The binder covers a patch of an ACT domain-containing protein from Paracoccaceae formed by the target's C-terminal strand, a short neighbouring helix and the loops flanking that helix. All structures and changes in binding described here come from computation, not measurement.

Target: MRDSCVTADESSAPIPISDIARSRADFPAARITFHLELVCQGLGGLAALCEVLDRAGLGLRALRVSEGGRVSCLLQDDPAADLTGLAVRLPQVAVLVSWQTQIAF

Starting minibinder, 74 residues: QIGSKRKSFTLNADSTGNYEEAEEELERLAEAYRRRVKVTLRINSSESKERRRELWALIRELLREAEEAKRRRR

The binder's second strand pairs with the target's strand, with backbone hydrogen bonds running from Val39, Leu41, Ile43 and the loop residue Ser45 to target Phe105, Ile103, Thr101 and Trp99, respectively. Its second helix lies across target Asp19, Arg22, Ser23, Asp26 and Phe27. Each variant is built on the baseline, the best design so far, which is initially this one.

R52H+I59V appears strongly detrimental to predicted binding. Binder Arg52 forms a salt bridge with target Asp19, while Ile59 grazes target Phe27. A shorter, mostly neutral histidine would probably lose the bridge, but the variant cannot be placed reliably on the target, so its contacts are unknown.

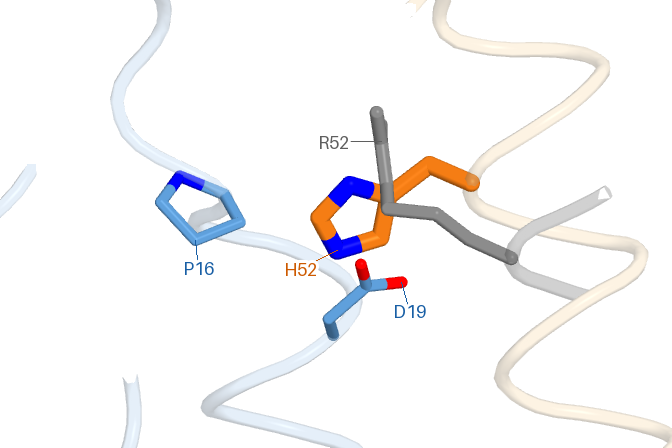
R52H is overlaid on the baseline pose near target Pro16 and Asp19, with the old side chain gray, the new one orange and target residues blue. Throughout, dashed lines are the polar contacts of just the one model drawn; the text counts only contacts that most of the models share.

Where V39I+I59L is made, predicted affinity falls steeply. Binder Val39 meets target Phe105 with both backbone and side chain. Isoleucine adds bulk there and leucine reshapes position 59, but no dependable complex emerges to show which matters.

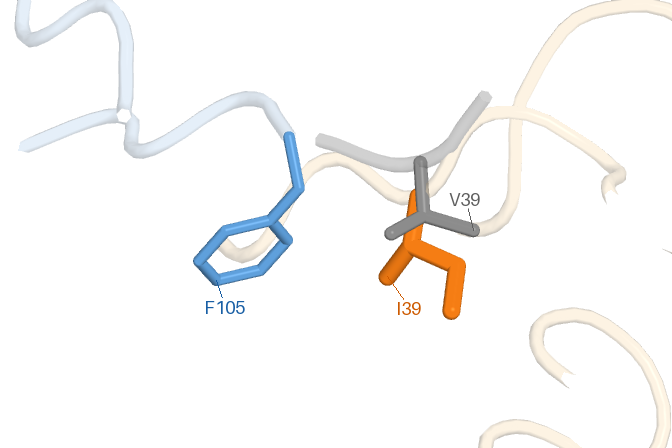
V39I is shown beside target Phe105.

With V39I+I43S, the binder is predicted to underperform the baseline badly, and its placement is uncertain. Serine could still make Ile43's backbone bond to target Thr101, but it favors a strand less and may loosen the pairing.

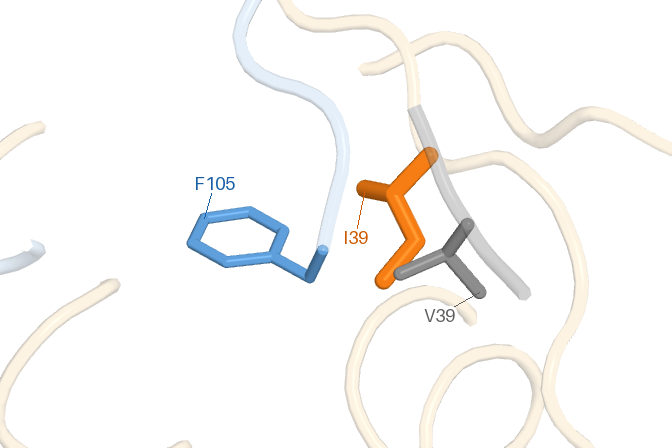
V39I is overlaid on the baseline pose at target Phe105.

R6K+S46D looks very damaging to modelled binding, leaving no trustworthy arrangement. In the binder's loops, Arg6 hydrogen-bonds to the backbone of target Phe105 and Ser46 brushes target Pro14. Lysine's shorter reach or aspartate's new charge could be responsible.

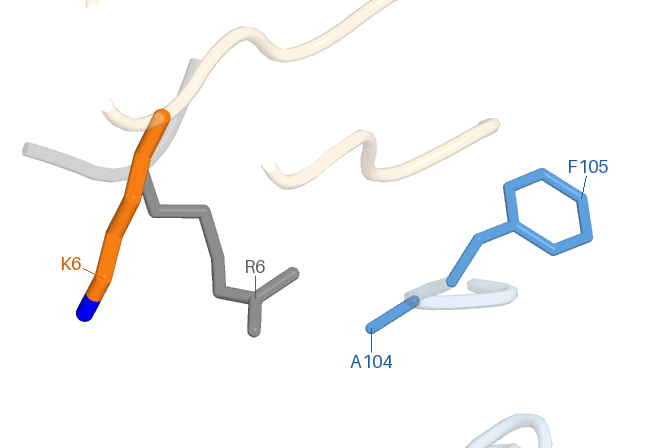
R6K is shown with target Ala104 and Phe105.

On making V39D+L41W+R42W, expected affinity drops sharply. All three lie on the binder's pairing strand, where Arg42 rests against target Gln100 and Gln102. The new contacts are unresolved, but a carboxylate beside target Phe105 and two bulky indoles plausibly suit this strand poorly.

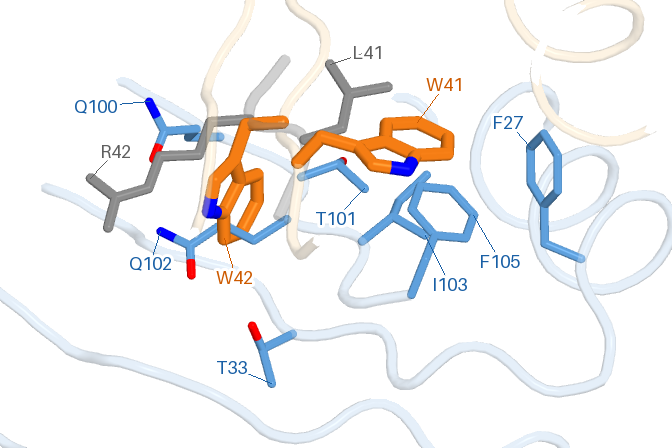
R42W and L41W are overlaid on the baseline pose near target Phe27, Gln100, Gln102, Ile103 and Phe105.

With V39L alone, the binder falls far short of the baseline in the prediction and finds no settled position. Leucine is still hydrophobic, so the site beside target Phe105 seems to need valine's small size or beta-branched shape.

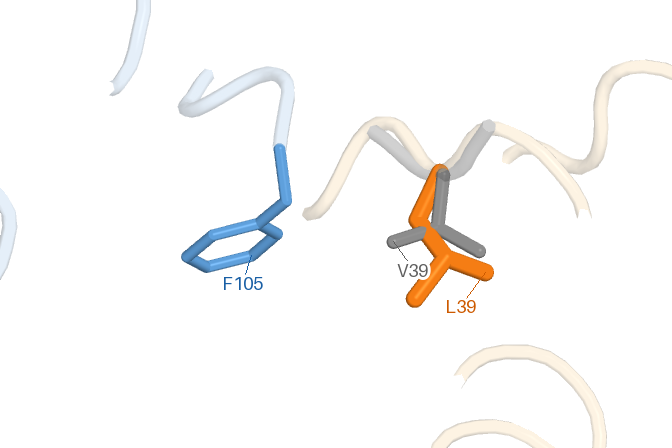
V39L is shown next to target Phe105.

V39Y+R60Q appears highly unfavorable for computed binding. Tyrosine greatly enlarges binder position 39, and glutamine removes the charge that lets Arg60 form a salt bridge with target Asp26. Either could hurt, and there is no reliable structure to distinguish them.

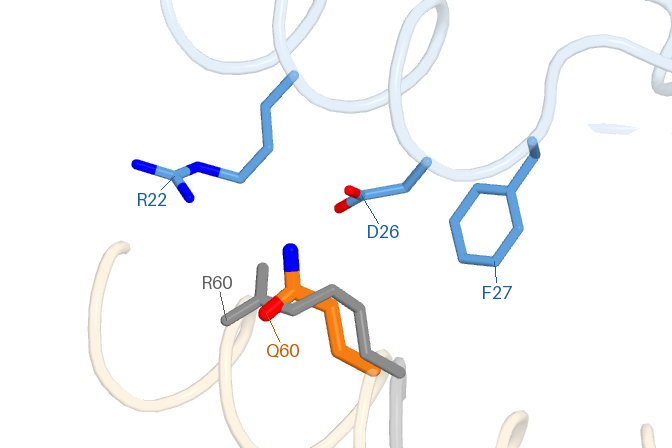
R60Q is overlaid on the baseline pose among target Arg22, Asp26 and Phe27.

Where L41M+R64M is made, predicted affinity plunges and the docking becomes uncertain. Binder Leu41 pairs with target Ile103 through its backbone, which methionine retains, and Arg64 has no lasting target contact. The contacts do not explain this loss.

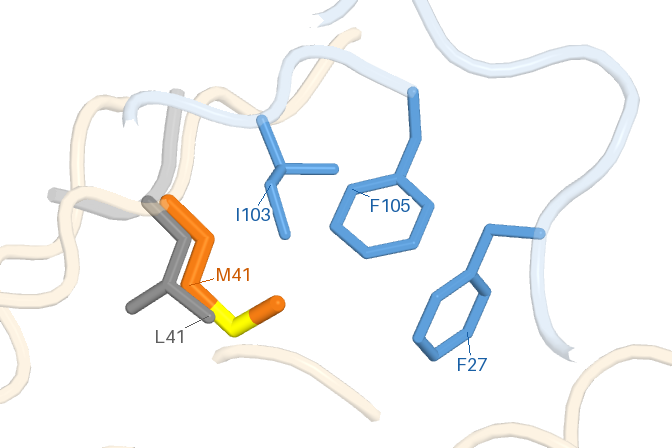
L41M is shown with target Phe27, Ile103 and Phe105.

Carrying R42P+I43V+L63F, the binder is expected to do much worse than the baseline. Proline at 42 probably distorts the pairing strand, and phenylalanine may crowd the space where Leu63 nestles against target Phe27 and Phe105. Without a credible complex, both remain inferences.

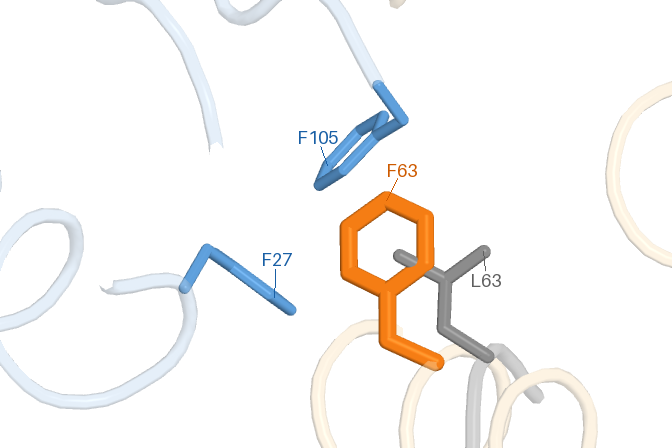
L63F is overlaid on the baseline pose by target Phe27 and Phe105.

R6P appears severely detrimental to predicted binding, with no clear binding mode. Proline cannot donate Arg6's hydrogen bond to the backbone of target Phe105, and it may also force the binder's loop into another shape.

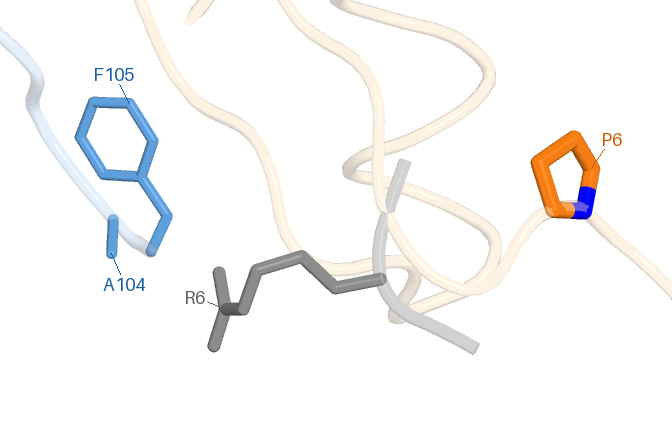
R6P is overlaid on the baseline pose near target Ala104 and Phe105.

With L41I+R52P+R60M, modelled affinity falls a long way. The binder gives up the charges that pair with target Asp19 and Asp26, takes a proline into its helix and alters its strand. Any of these might contribute, and the bound geometry is undetermined.

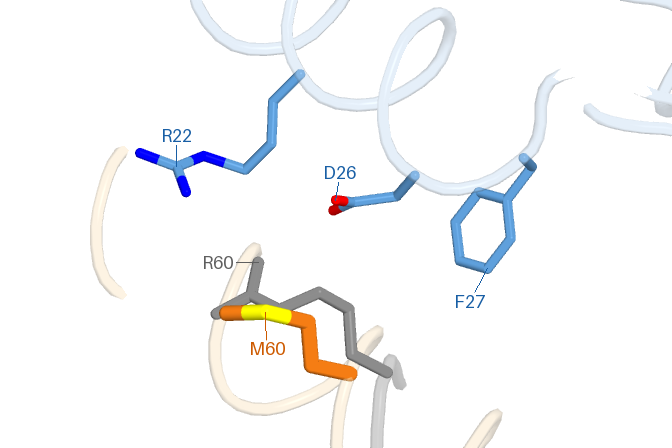
R60M is overlaid on the baseline pose facing target Arg22, Asp26 and Phe27.

Given K38M, the binder is predicted to trail the baseline by a wide margin and cannot be positioned with any certainty. Its loop residue Lys38 only skims target Phe105, so direct contacts offer little explanation.

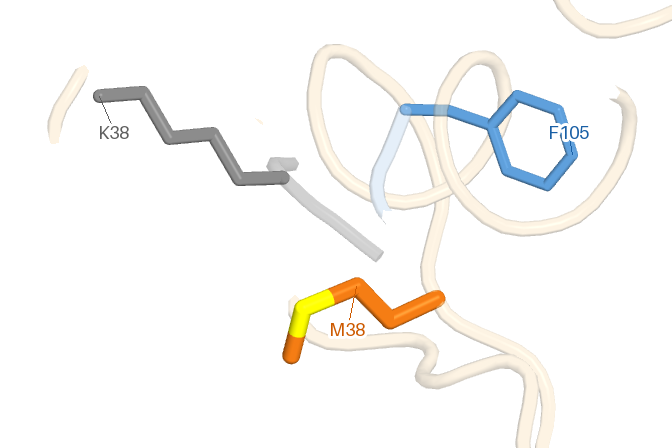
K38M is overlaid on the baseline pose beside target Phe105.

R53E+K70R appears beneficial to predicted binding. Arg53, on the binder's second helix, sits close to the like charge of target Arg22, and glutamate turns that repulsion into a salt bridge. Binder Ser45 also gains packing against target Trp99. Position 70 makes no persistent target contact before or after, so the charge reversal is the likelier cause, although it is not tested alone. This variant becomes the baseline.

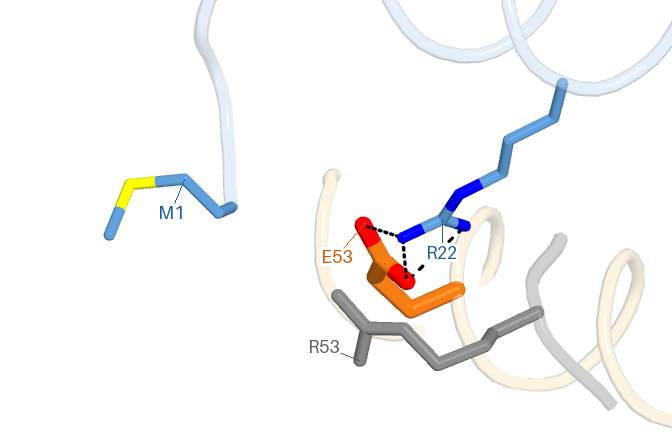
R53E is shown with target Met1 and Arg22.

Where L41V+E53R is made, computed affinity drops heavily. The restored Arg53 loses the bridge to target Arg22 and only grazes target Ser18 and Asp19. Val41 keeps its backbone bond to target Ile103 and now touches target Phe105, but that residue loses its packing with binder Tyr33 and Val39 and its hydrogen bond from Arg6. Both replacements may contribute, and added packing on target Pro16 and Phe27 evidently does not compensate.

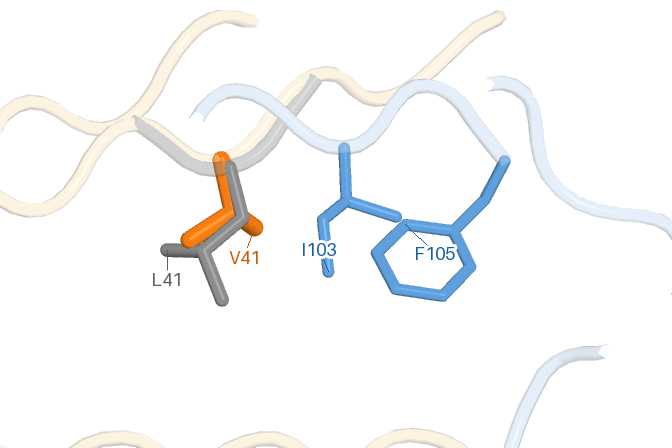
L41V is shown beside target Ile103 and Phe105.

With R60K, the binder is predicted to outperform the baseline. Arg60 bridges to target Asp26 but also lies near target Arg22. Lysine keeps the bridge and the packing on Asp26 without that close approach, so the gain probably comes from reduced repulsion. The replacement is carried forward.

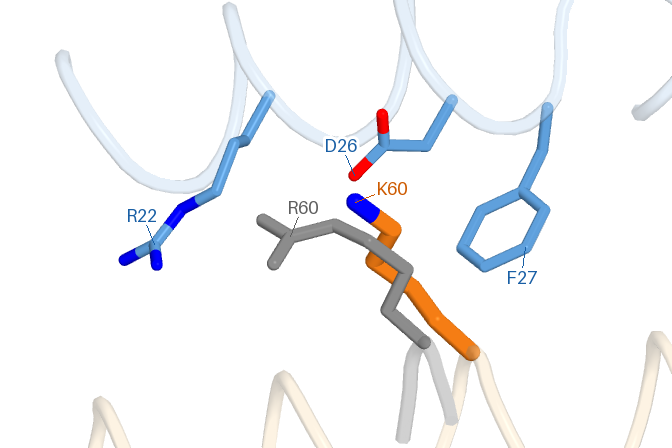
R60K is shown among target Arg22, Asp26 and Phe27.

R42V+S45G+R52K looks favorable for modelled binding. Binder Val42, a good strand former, lies against target Gln100 and Gln102, whereas the baseline's arginine reaches only Gln100. Gly45 keeps the backbone bond to target Trp99 but gives up serine's hydrogen bond to the target's Pro14 backbone and its packing on Pro16 and Trp99, perhaps in exchange for an easier turn. Lys52 keeps the salt bridge to target Asp19 with less packing. All three enter the baseline, and their individual shares are unknown.

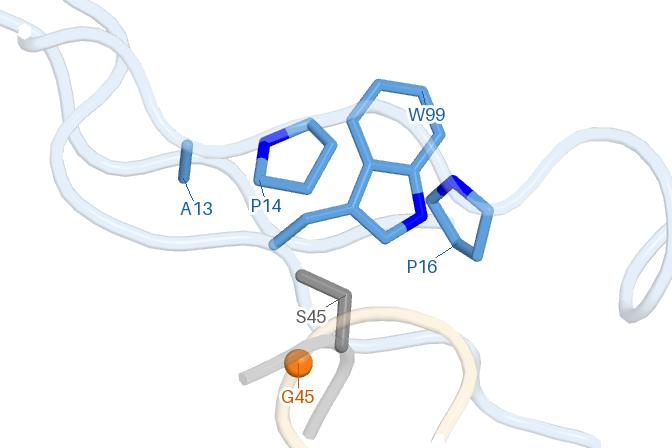
S45G is shown with target Ala13, Pro14, Pro16 and Trp99.

Where L63Y is made, predicted affinity declines sharply. Tyrosine retains leucine's contacts with target Phe27 and Phe105, reaches target Pro28 and Ala29, and hydrogen-bonds to the Ala29 backbone. Meanwhile binder Ile59 and Leu62 come against target Phe105, and binder Tyr33 loses contact with it. The larger ring may rearrange this hydrophobic cluster at a cost that the extra contacts cannot repay, and Leu63 stays.

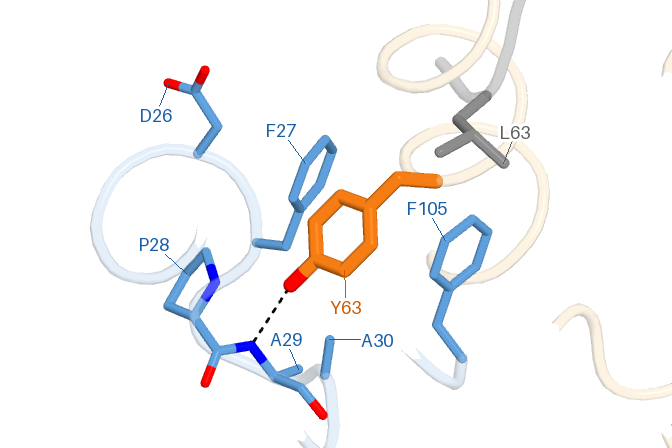
L63Y is shown with target Phe27, Pro28, Ala29 and Phe105.

The best design is therefore R42V+S45G+R52K+R53E+R60K+K70R, which has a confidently modelled interface and is predicted to bind far better than the start.

Its sequence: QIGSKRKSFTLNADSTGNYEEAEEELERLAEAYRRRVKVTLVINGSESKERKEELWALIKELLREAEEARRRRR

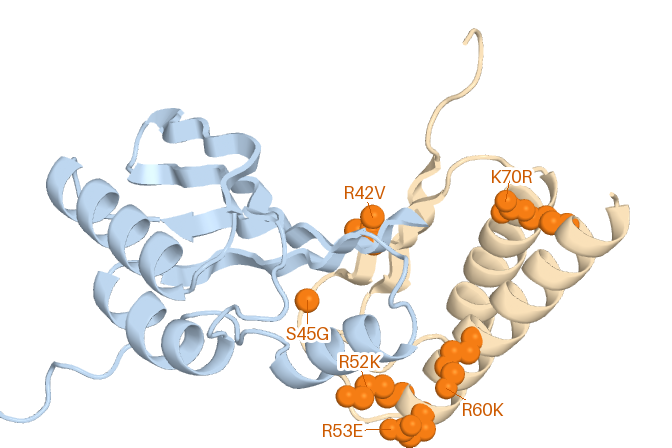
The whole final complex is shown with the target pale blue, the binder pale orange and side chains that differ from the start as orange spheres.

Against this target, the predictions favor a binder whose residues 39 to 45 pair with the target strand from Trp99 to Phe105. Binder Val39 and Leu41 are best left alone, since every variant altering either fares much worse, while valine at 42 and glycine at 45 are accommodated. Target Phe27 and Phe105 call for a closely fitted hydrophobic cover, supplied by binder Tyr33, Val39, Trp56, Ile59 and Leu63. Along the binder's helix, the favored charges complement the target's, with Lys52 facing Asp19, Glu53 facing Arg22 and Lys60 facing Asp26.

The predictions disfavor positive charge close to target Arg22, larger side chains at binder positions 39 and 63, and probably prolines in the pairing strand or contact helix. Binder Arg6 and Lys38 are also worth keeping, although neither makes a steady target contact in the final model.